Q: The target is a muconolactone isomerase domain-containing protein from Bacteroidota, possibly just one domain of it: MARLSGKIRCNFAYTIKHKIMENQKNNIPDFTTPTTKILAIGRWTEKGLNPETRLPVMTKEVPATVRLYLTGAIEMWYVKPDLSGVVFIMNVADVDTAHQLLEKLPLGQAGMMEFDYTPLGPITPLRFLLSEEDAA

The starting antibody Fv, numbered sequentially along each chain, is: VH: EVQLVESGGGLVQPGGSLRLSCAASGLTLSNRIMSWVRQAPGKGLEWVSVFFSGRNRSNADSVKGRFTISRDNSKNTLYLQMNSLRAEDTAVYYCARTRGMHGLGVWGQGTTVTVSS VL: DIQMTQSPSSLSASVGDRVTITCRASQSIDTFLNWYQQKPGKAPKLLIYAADNLESGVPSRFSGSGSGTDFTLTISSLQPEDFAIYYCQETWKILTPSTFGPGTKVDIK

The two are predicted to dock like this:
Amino acid sequence: MARLSGKIRCNFAYTIKHKIMENQKNNIPDFTTPTTKILAIGRWTEKGLNPETRLPVMTKEVPATVRLYLTGAIEMWYVKPDLSGVVFIMNVADVDTAHQLLEKLPLGQAGMMEFDYTPLGPITPLRFLLSEEDAA
Amino acid sequence: EVQLVESGGGLVQPGGSLRLSCAASGLTLSNRIMSWVRQAPGKGLEWVSVFFSGRNRSNADSVKGRFTISRDNSKNTLYLQMNSLRAEDTAVYYCARTRGMHGLGVWGQGTTVTVSS
Amino acid sequence: DIQMTQSPSSLSASVGDRVTITCRASQSIDTFLNWYQQKPGKAPKLLIYAADNLESGVPSRFSGSGSGTDFTLTISSLQPEDFAIYYCQETWKILTPSTFGPGTKVDIK
Repeated sequence: MARLSGKIRCNFAYTIKHKIMENQKNNIPDFTTPTTKILAIGRWTEKGLNPETRLPVMTKEVPATVRLYLTGAIEMWYVKPDLSGVVFIMNVADVDTAHQLLEKLPLGQAGMMEFDYTPLGPITPLRFLLSEEDAA
Repeated sequence: EVQLVESGGGLVQPGGSLRLSCAASGLTLSNRIMSWVRQAPGKGLEWVSVFFSGRNRSNADSVKGRFTISRDNSKNTLYLQMNSLRAEDTAVYYCARTRGMHGLGVWGQGTTVTVSS
Repeated sequence: DIQMTQSPSSLSASVGDRVTITCRASQSIDTFLNWYQQKPGKAPKLLIYAADNLESGVPSRFSGSGSGTDFTLTISSLQPEDFAIYYCQETWKILTPSTFGPGTKVDIK
């Protein structure tokens, strides 16, 4: 059985290598991923650094953000430990929708917070771990 | 301080091609929404192309199928490949950064494209 | 998609005058509206964002108002350096090229 074990191991490695070479030869695999989430990182503007003007807006911000969360549009949200900003994972498929939802909130409307957006999607390269038999 | 510097403009015949470059300093482009805005002589502003990453890009209808926006992160440079140029593409082309609701807060000085026989 | 119009297309006014420029969107864009100033031979400069927020370094004589479809830029006391063309822009979408208004030229008399 040692020869059969070695042959199985060699055939497995050959199969993986052959699949990679076939994909390179015939067609490059499409590892692009659809956008299914948006990461949004909020940062204070200069206007948002003044605590006297920020506090009244913050009292409106929290309920508005909770209402947005309860629609299902916010999957996860956090503050940064240094209090420099906020992080959202949005359940939306495009940056324009995340922009419209988040920058409608009181801090965005007051010009006190700006956002950077990063589209996210499934980790499609993980399909490389699937065997030909599982794909069938 | 943030600077955007456009280059690659010039005189080209109709049907020709040009590639515009926008080199950034003081700003890393890889996590930013970047745009090309053009202005024909004596005319208003036209937002012609926008890029963030991968499939998150779009062109105005006026240039759809002819222009391709792209970015090289290792060179921190945005590109606009312009093919099948027409006389109406004659304009100053600006590179700009979009900041969500804050809009186009950082602009380059522009590069001139002239399309004529 | 969203079309922007501006009124008037041009105007002349004296130093010290109050100047009002209007912008209209073809559909509601909430407060997602910016104003830019452009002087000859220069790139545009952001003045107002989110309808009524003054950009840092912009003089307080500039102000914006409106929501939905109708927006106004006001210069409370026109100065000689305010000779320029003023553009509105919808920011309802940021990954789709949007429309600028056609511009309003302000001449100082």

A: All structures and all effects of sequence changes here are inferred from computer predictions, not measured.

Q: In the first trial, the replacement is VL D30->T. This CDR-L1 aspartate packs against target K104 and forms a salt bridge with it. Is predicted affinity left intact?

A: No, it drops sharply, and the variant has no reliable pose. Threonine is uncharged, so losing the pairing with K104 is the likely cause.

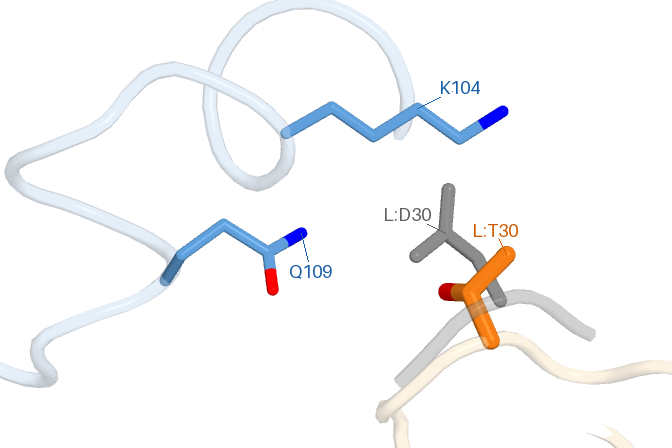
VL D30->T near target K104 and Q109, with the old side chain gray, the new one orange and target residues blue. The close-ups each come from a single predicted structure, whose polar contacts are dashed; the discussion ignores those that don't recur across predictions.

Q: VH G100, in CDR-H3, only grazes target H99 and E103. Does VH G100->T retain, exceed or fall short of the parent sequence's predicted binding?

A: It falls far short, with no dependable placement on the target. Glycine may be needed because space is tight, or because the loop takes a shape that other residues resist.

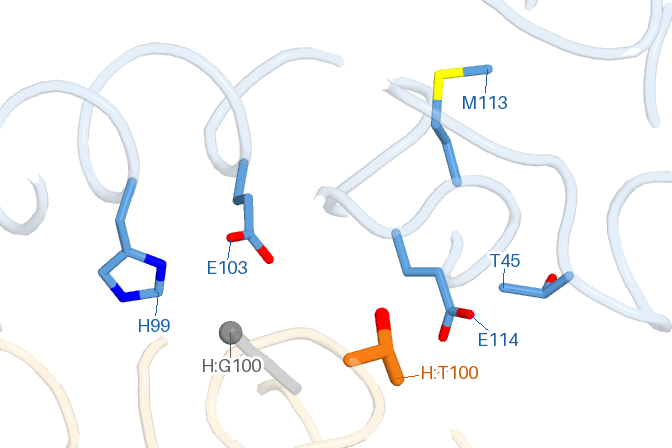
VH G100->T, overlaid on the parent pose, near target H99, E103 and E114.

Q: VL F32 lies against target H99, Q100, E103 and K104. VL I94 packs against target V95, H99 and Y117, and its backbone hydrogen-bonds to D96. Should VL F32->H with VL I94->T be avoided?

A: Yes, predicted binding drops steeply and no convincing complex forms. Both replacements make a hydrophobic packing residue more polar, which probably weakens the fit, though their effects can't be separated.

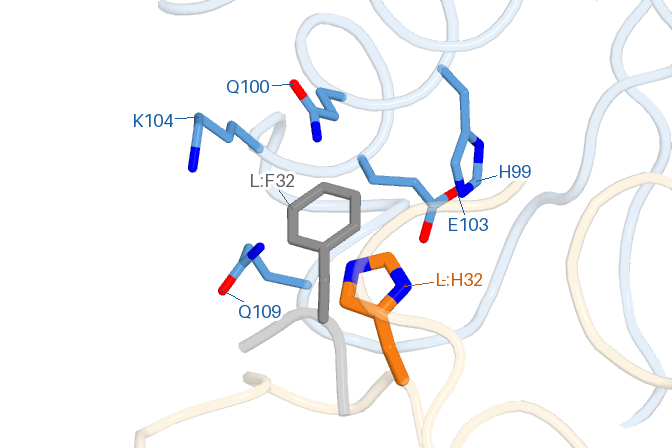
VL F32->H beside target H99, Q100, E103 and K104.

Q: Next come VH F52->W and VH R97->G. The phenylalanine rests on target Y117, T118 and P119, while the arginine forms a salt bridge with target D116 but sits near the positive R43. Does modelled affinity survive?

A: No, it is far lower, and the pose is uncertain. Tryptophan may be too bulky, or glycine may cost the salt bridge and loosen CDR-H3. Either could be responsible.

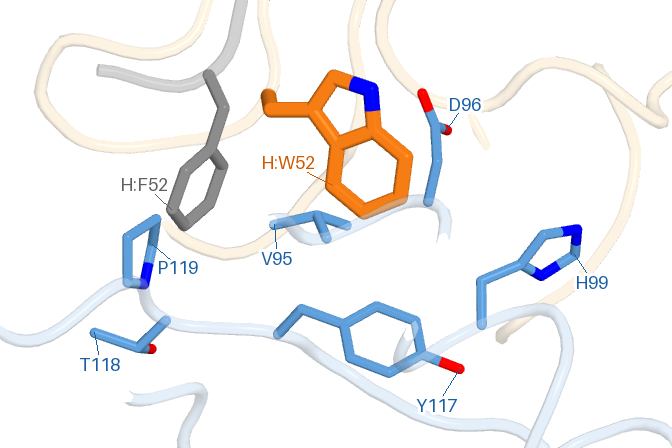
VH F52->W, overlaid on the parent pose, near target Y117, T118 and P119.

Q: VL K93, in CDR-L3, packs against target D96. How does VL K93->S compare with the parent sequence?

A: Its predicted binding falls well short, without a trustworthy pose. Serine lacks both the reach and the positive charge that plausibly suit lysine to this acidic neighbor.

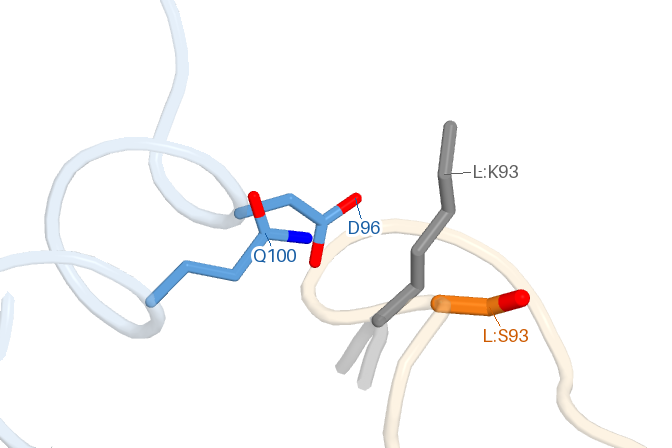
VL K93->S, overlaid on the parent pose, near target D96 and Q100.

Q: VL N53, in CDR-L2, hydrogen-bonds to target K47 and the backbone of Q109. Should VL N53->H be avoided?

A: No, it boosts predicted binding, and this variant becomes the parent sequence. Histidine gives up the bond to K47, keeps the one to Q109 and also packs against that residue. The ring's added contact surface probably outweighs the loss.

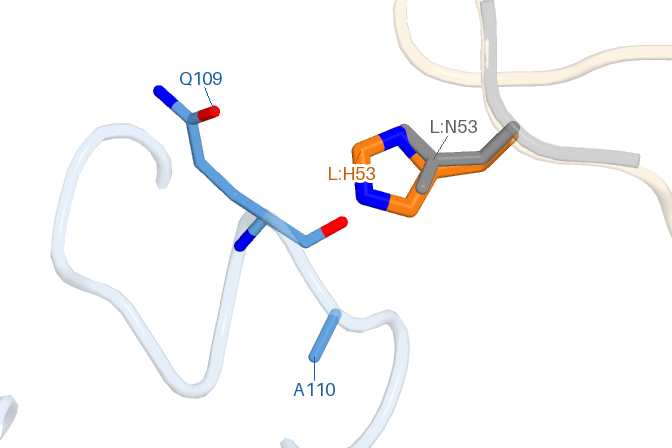
VL N53->H beside target Q109 and A110, with the old binder overlaid on the new pose.

Q: VH F52 now packs against target Y117, and VL T31 just brushes target Q109. Do VH F52->P and VL T31->R together preserve predicted affinity?

A: No, it plunges, leaving no credible pose. Proline removes an aromatic contact and may distort CDR-H2, while arginine brings positive charge near target K104. The trial can't show which matters more.

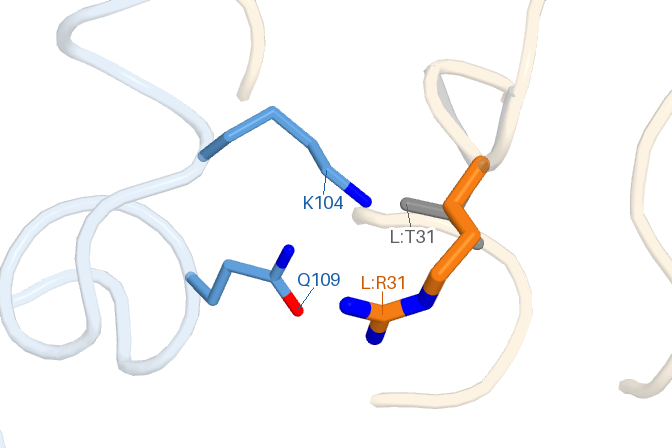
VL T31->R, overlaid on the parent pose, near target K104 and Q109.

Q: The next trial pairs VH G100->K, at the glycine skimming target H99 and E103, with VL H53->S, at the histidine that bonds and packs with target Q109. Does it match, beat or trail the parent sequence?

A: It trails badly in the predictions, and its placement is unreliable. As with threonine, a side chain at VH 100 may not be tolerated, but losing the histidine ring could also contribute.

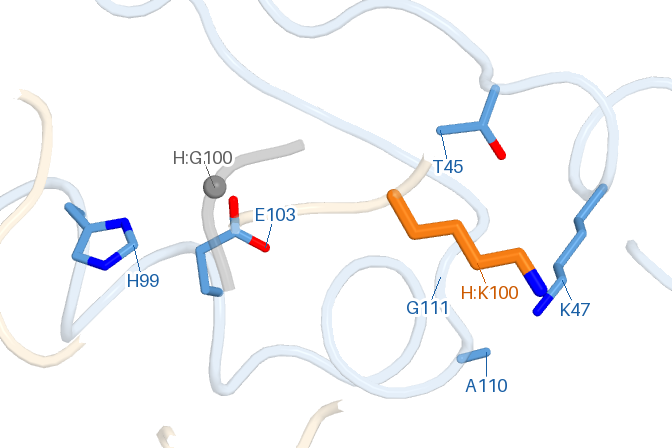
VH G100->K, overlaid on the parent pose, near target H99, E103 and G111.

Q: VH S53, in CDR-H2, makes only faint contact with target D116. Is VH S53->N a replacement to avoid?

A: Yes, expected binding drops heavily, and no clear pose emerges. So faint a contact doesn't explain that, although the larger asparagine might crowd the site.

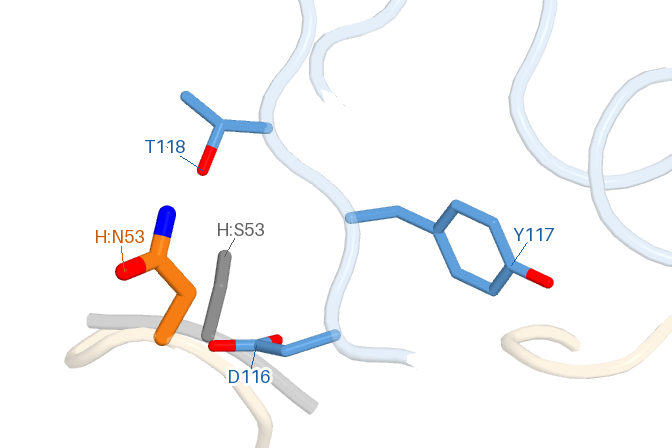
VH S53->N, overlaid on the parent pose, near target D116, Y117 and T118.

Q: VL S56, in CDR-L2, now lightly touches target K47. Does VL S56->R leave computed affinity intact?

A: No, it falls a long way, and the complex is no longer modelled with confidence. A long, positive side chain may be repelled by K47, despite the acidic E46 next door.

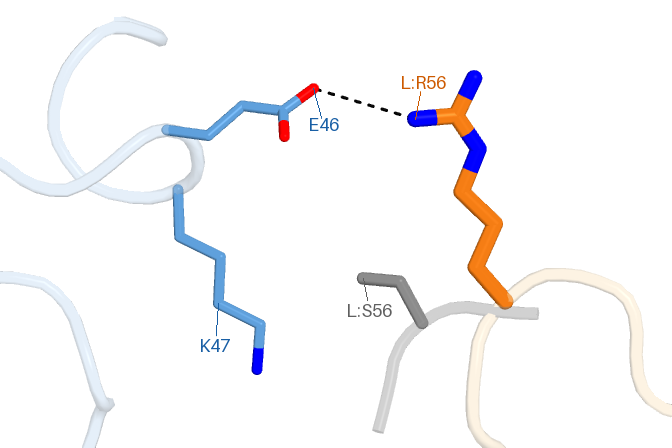
VL S56->R near target E46 and K47.

Q: VH H102, in CDR-H3, packs against target G108 and G111 and hydrogen-bonds to the G108 backbone. Does VH H102->R retain, exceed or fall short of the parent sequence's predicted binding?

A: It exceeds it and is carried forward. Arginine leaves G108, stays against G111 and forms salt bridges with target E46 and E114. VH R99 also gains packing against E114. Reaching both glutamates with one positive side chain is the likely advantage.

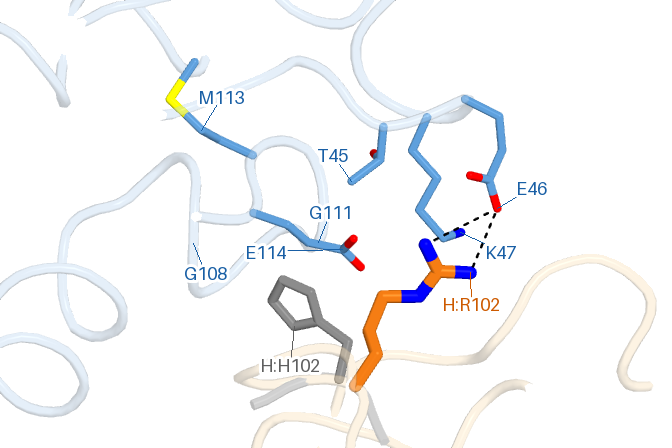
VH H102->R among target E46, G108, G111 and E114.

Q: VH T98 has no consistent target contact. VL I94 packs against target V95 and H99, with its backbone bonded to D96. Should VH T98->I with VL I94->L be avoided?

A: No, predicted binding improves, and both enter the parent sequence. The leucine keeps H99 and the backbone bond but loses V95, and VH I98 makes no lasting contact either. VH R102 now sits near the like-charged target K47. These contacts don't explain the gain, and neither replacement can be credited alone.

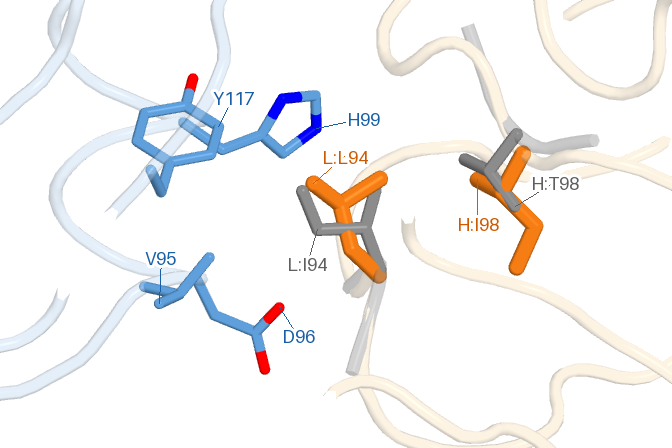
VL I94->L and VH T98->I, with target V95, D96, H99 and Y117.

Q: Framework residue VL Y49 packs against target K47, A110 and G111 and hydrogen-bonds to the A110 backbone. VL S98 has no persistent target contact. Does predicted affinity hold up under VL Y49->H with VL S98->T?

A: It actually increases, so both are kept. The histidine hydrogen-bonds to the backbone of target Q109 and G111, while VL T98 still lacks steady contact. VH M101 gains packing against target Q109, and VL L94 against target Y117. VL E55 is no longer close to the like-charged target E46, though VL S56 loses a hydrogen bond to target K47. The smaller polar ring may let the surfaces settle together better, but its effect isn't isolated.

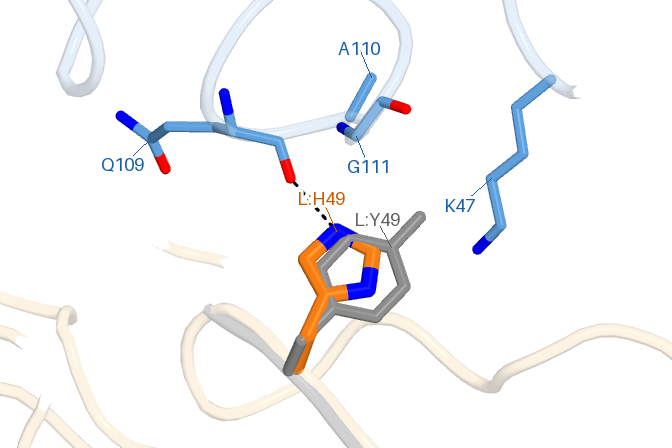
VL Y49->H beside target K47, Q109, A110 and G111.

Q: VH R32 forms a salt bridge with target D116, close to the positive R43, and VL K93 packs against target D96. Where does VH R32->G with VL K93->H stand against the parent sequence?

A: Its predicted binding falls far short, and the pose shifts. The histidine still packs against D96, but the glycine holds no steady contact. VH F52 loses target P119, and VH R102 moves away from target K47 and loses its salt bridge to E46. Removing the D116 anchor may let the binder slip, although losing the lysine could matter too, as the serine variant suggests.

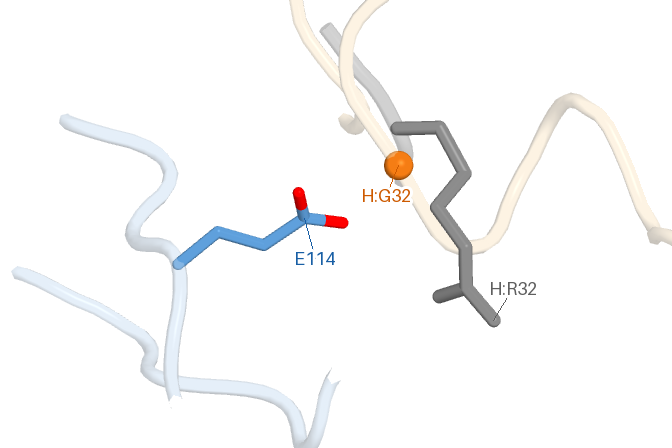
VH R32->G with target E114, and the old binder overlaid on the new pose.

Q: VL H53 packs against target Q109, and VL T96 scarcely reaches target D96. Should VL H53->Y with VL T96->A be avoided?

A: Not necessarily; the pair is predicted to be about neutral, and the parent sequence stays unchanged. Tyrosine packs against target Q109 and A110, and alanine still only grazes D96. The VL L54 backbone gains a hydrogen bond to target K47, while VL K93 loses its packing against D96. Gains and losses may simply cancel.

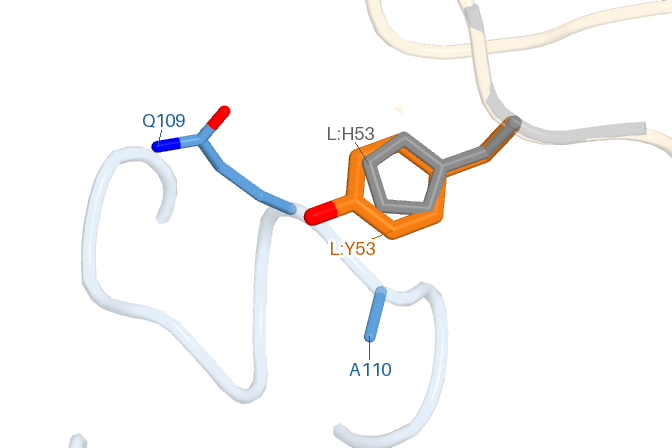
VL H53->Y beside target Q109 and A110.

Q: Which design comes out best overall?

A: The one carrying VH T98->I and H102->R with VL Y49->H, N53->H, I94->L and S98->T. Its predicted binding is far better than the starting design's, and its interface is modelled with confidence.

Its sequence is: VH: EVQLVESGGGLVQPGGSLRLSCAASGLTLSNRIMSWVRQAPGKGLEWVSVFFSGRNRSNADSVKGRFTISRDNSKNTLYLQMNSLRAEDTAVYYCARIRGMRGLGVWGQGTTVTVSS VL: DIQMTQSPSSLSASVGDRVTITCRASQSIDTFLNWYQQKPGKAPKLLIHAADHLESGVPSRFSGSGSGTDFTLTISSLQPEDFAIYYCQETWKLLTPTTFGPGTKVDIK

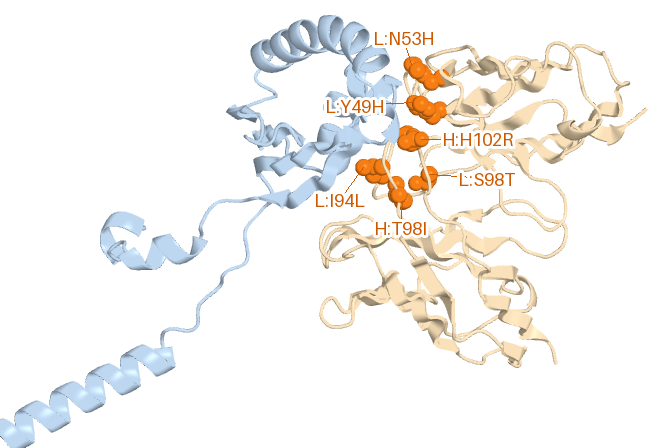
The final complex, with the target pale blue, the binder pale orange and side chains that differ from the start as orange spheres.

Q: What does this target want from a binder?

A: The predictions favor well-placed charges: aspartate at VL 30 for target K104, arginine at VH 102 for target E46 and E114, and lysine at VL 93 beside target D96. Arginine at VH 32 for target D116 probably belongs with them.

They favor a ring at VL 53 against target Q109 and, less certainly, histidine at VL 49 bonding to the nearby target backbone. VL 91, 92, 94 and 95 use their own backbone to hydrogen-bond with target D96, H99 and Q100, and VH M101 does so with target E103. Hydrophobic packing comes from VL F32 on the target's H99 to K104 helix, VL L94 on target H99 and Y117, and VH F52 on target Y117 and P119, though these three were only replaced in combinations.

The predictions argue against removing those charges, putting arginine at VL 56 near target K47, or enlarging VH G100 or VH S53. Even a residue that hardly touches this target may need to stay small.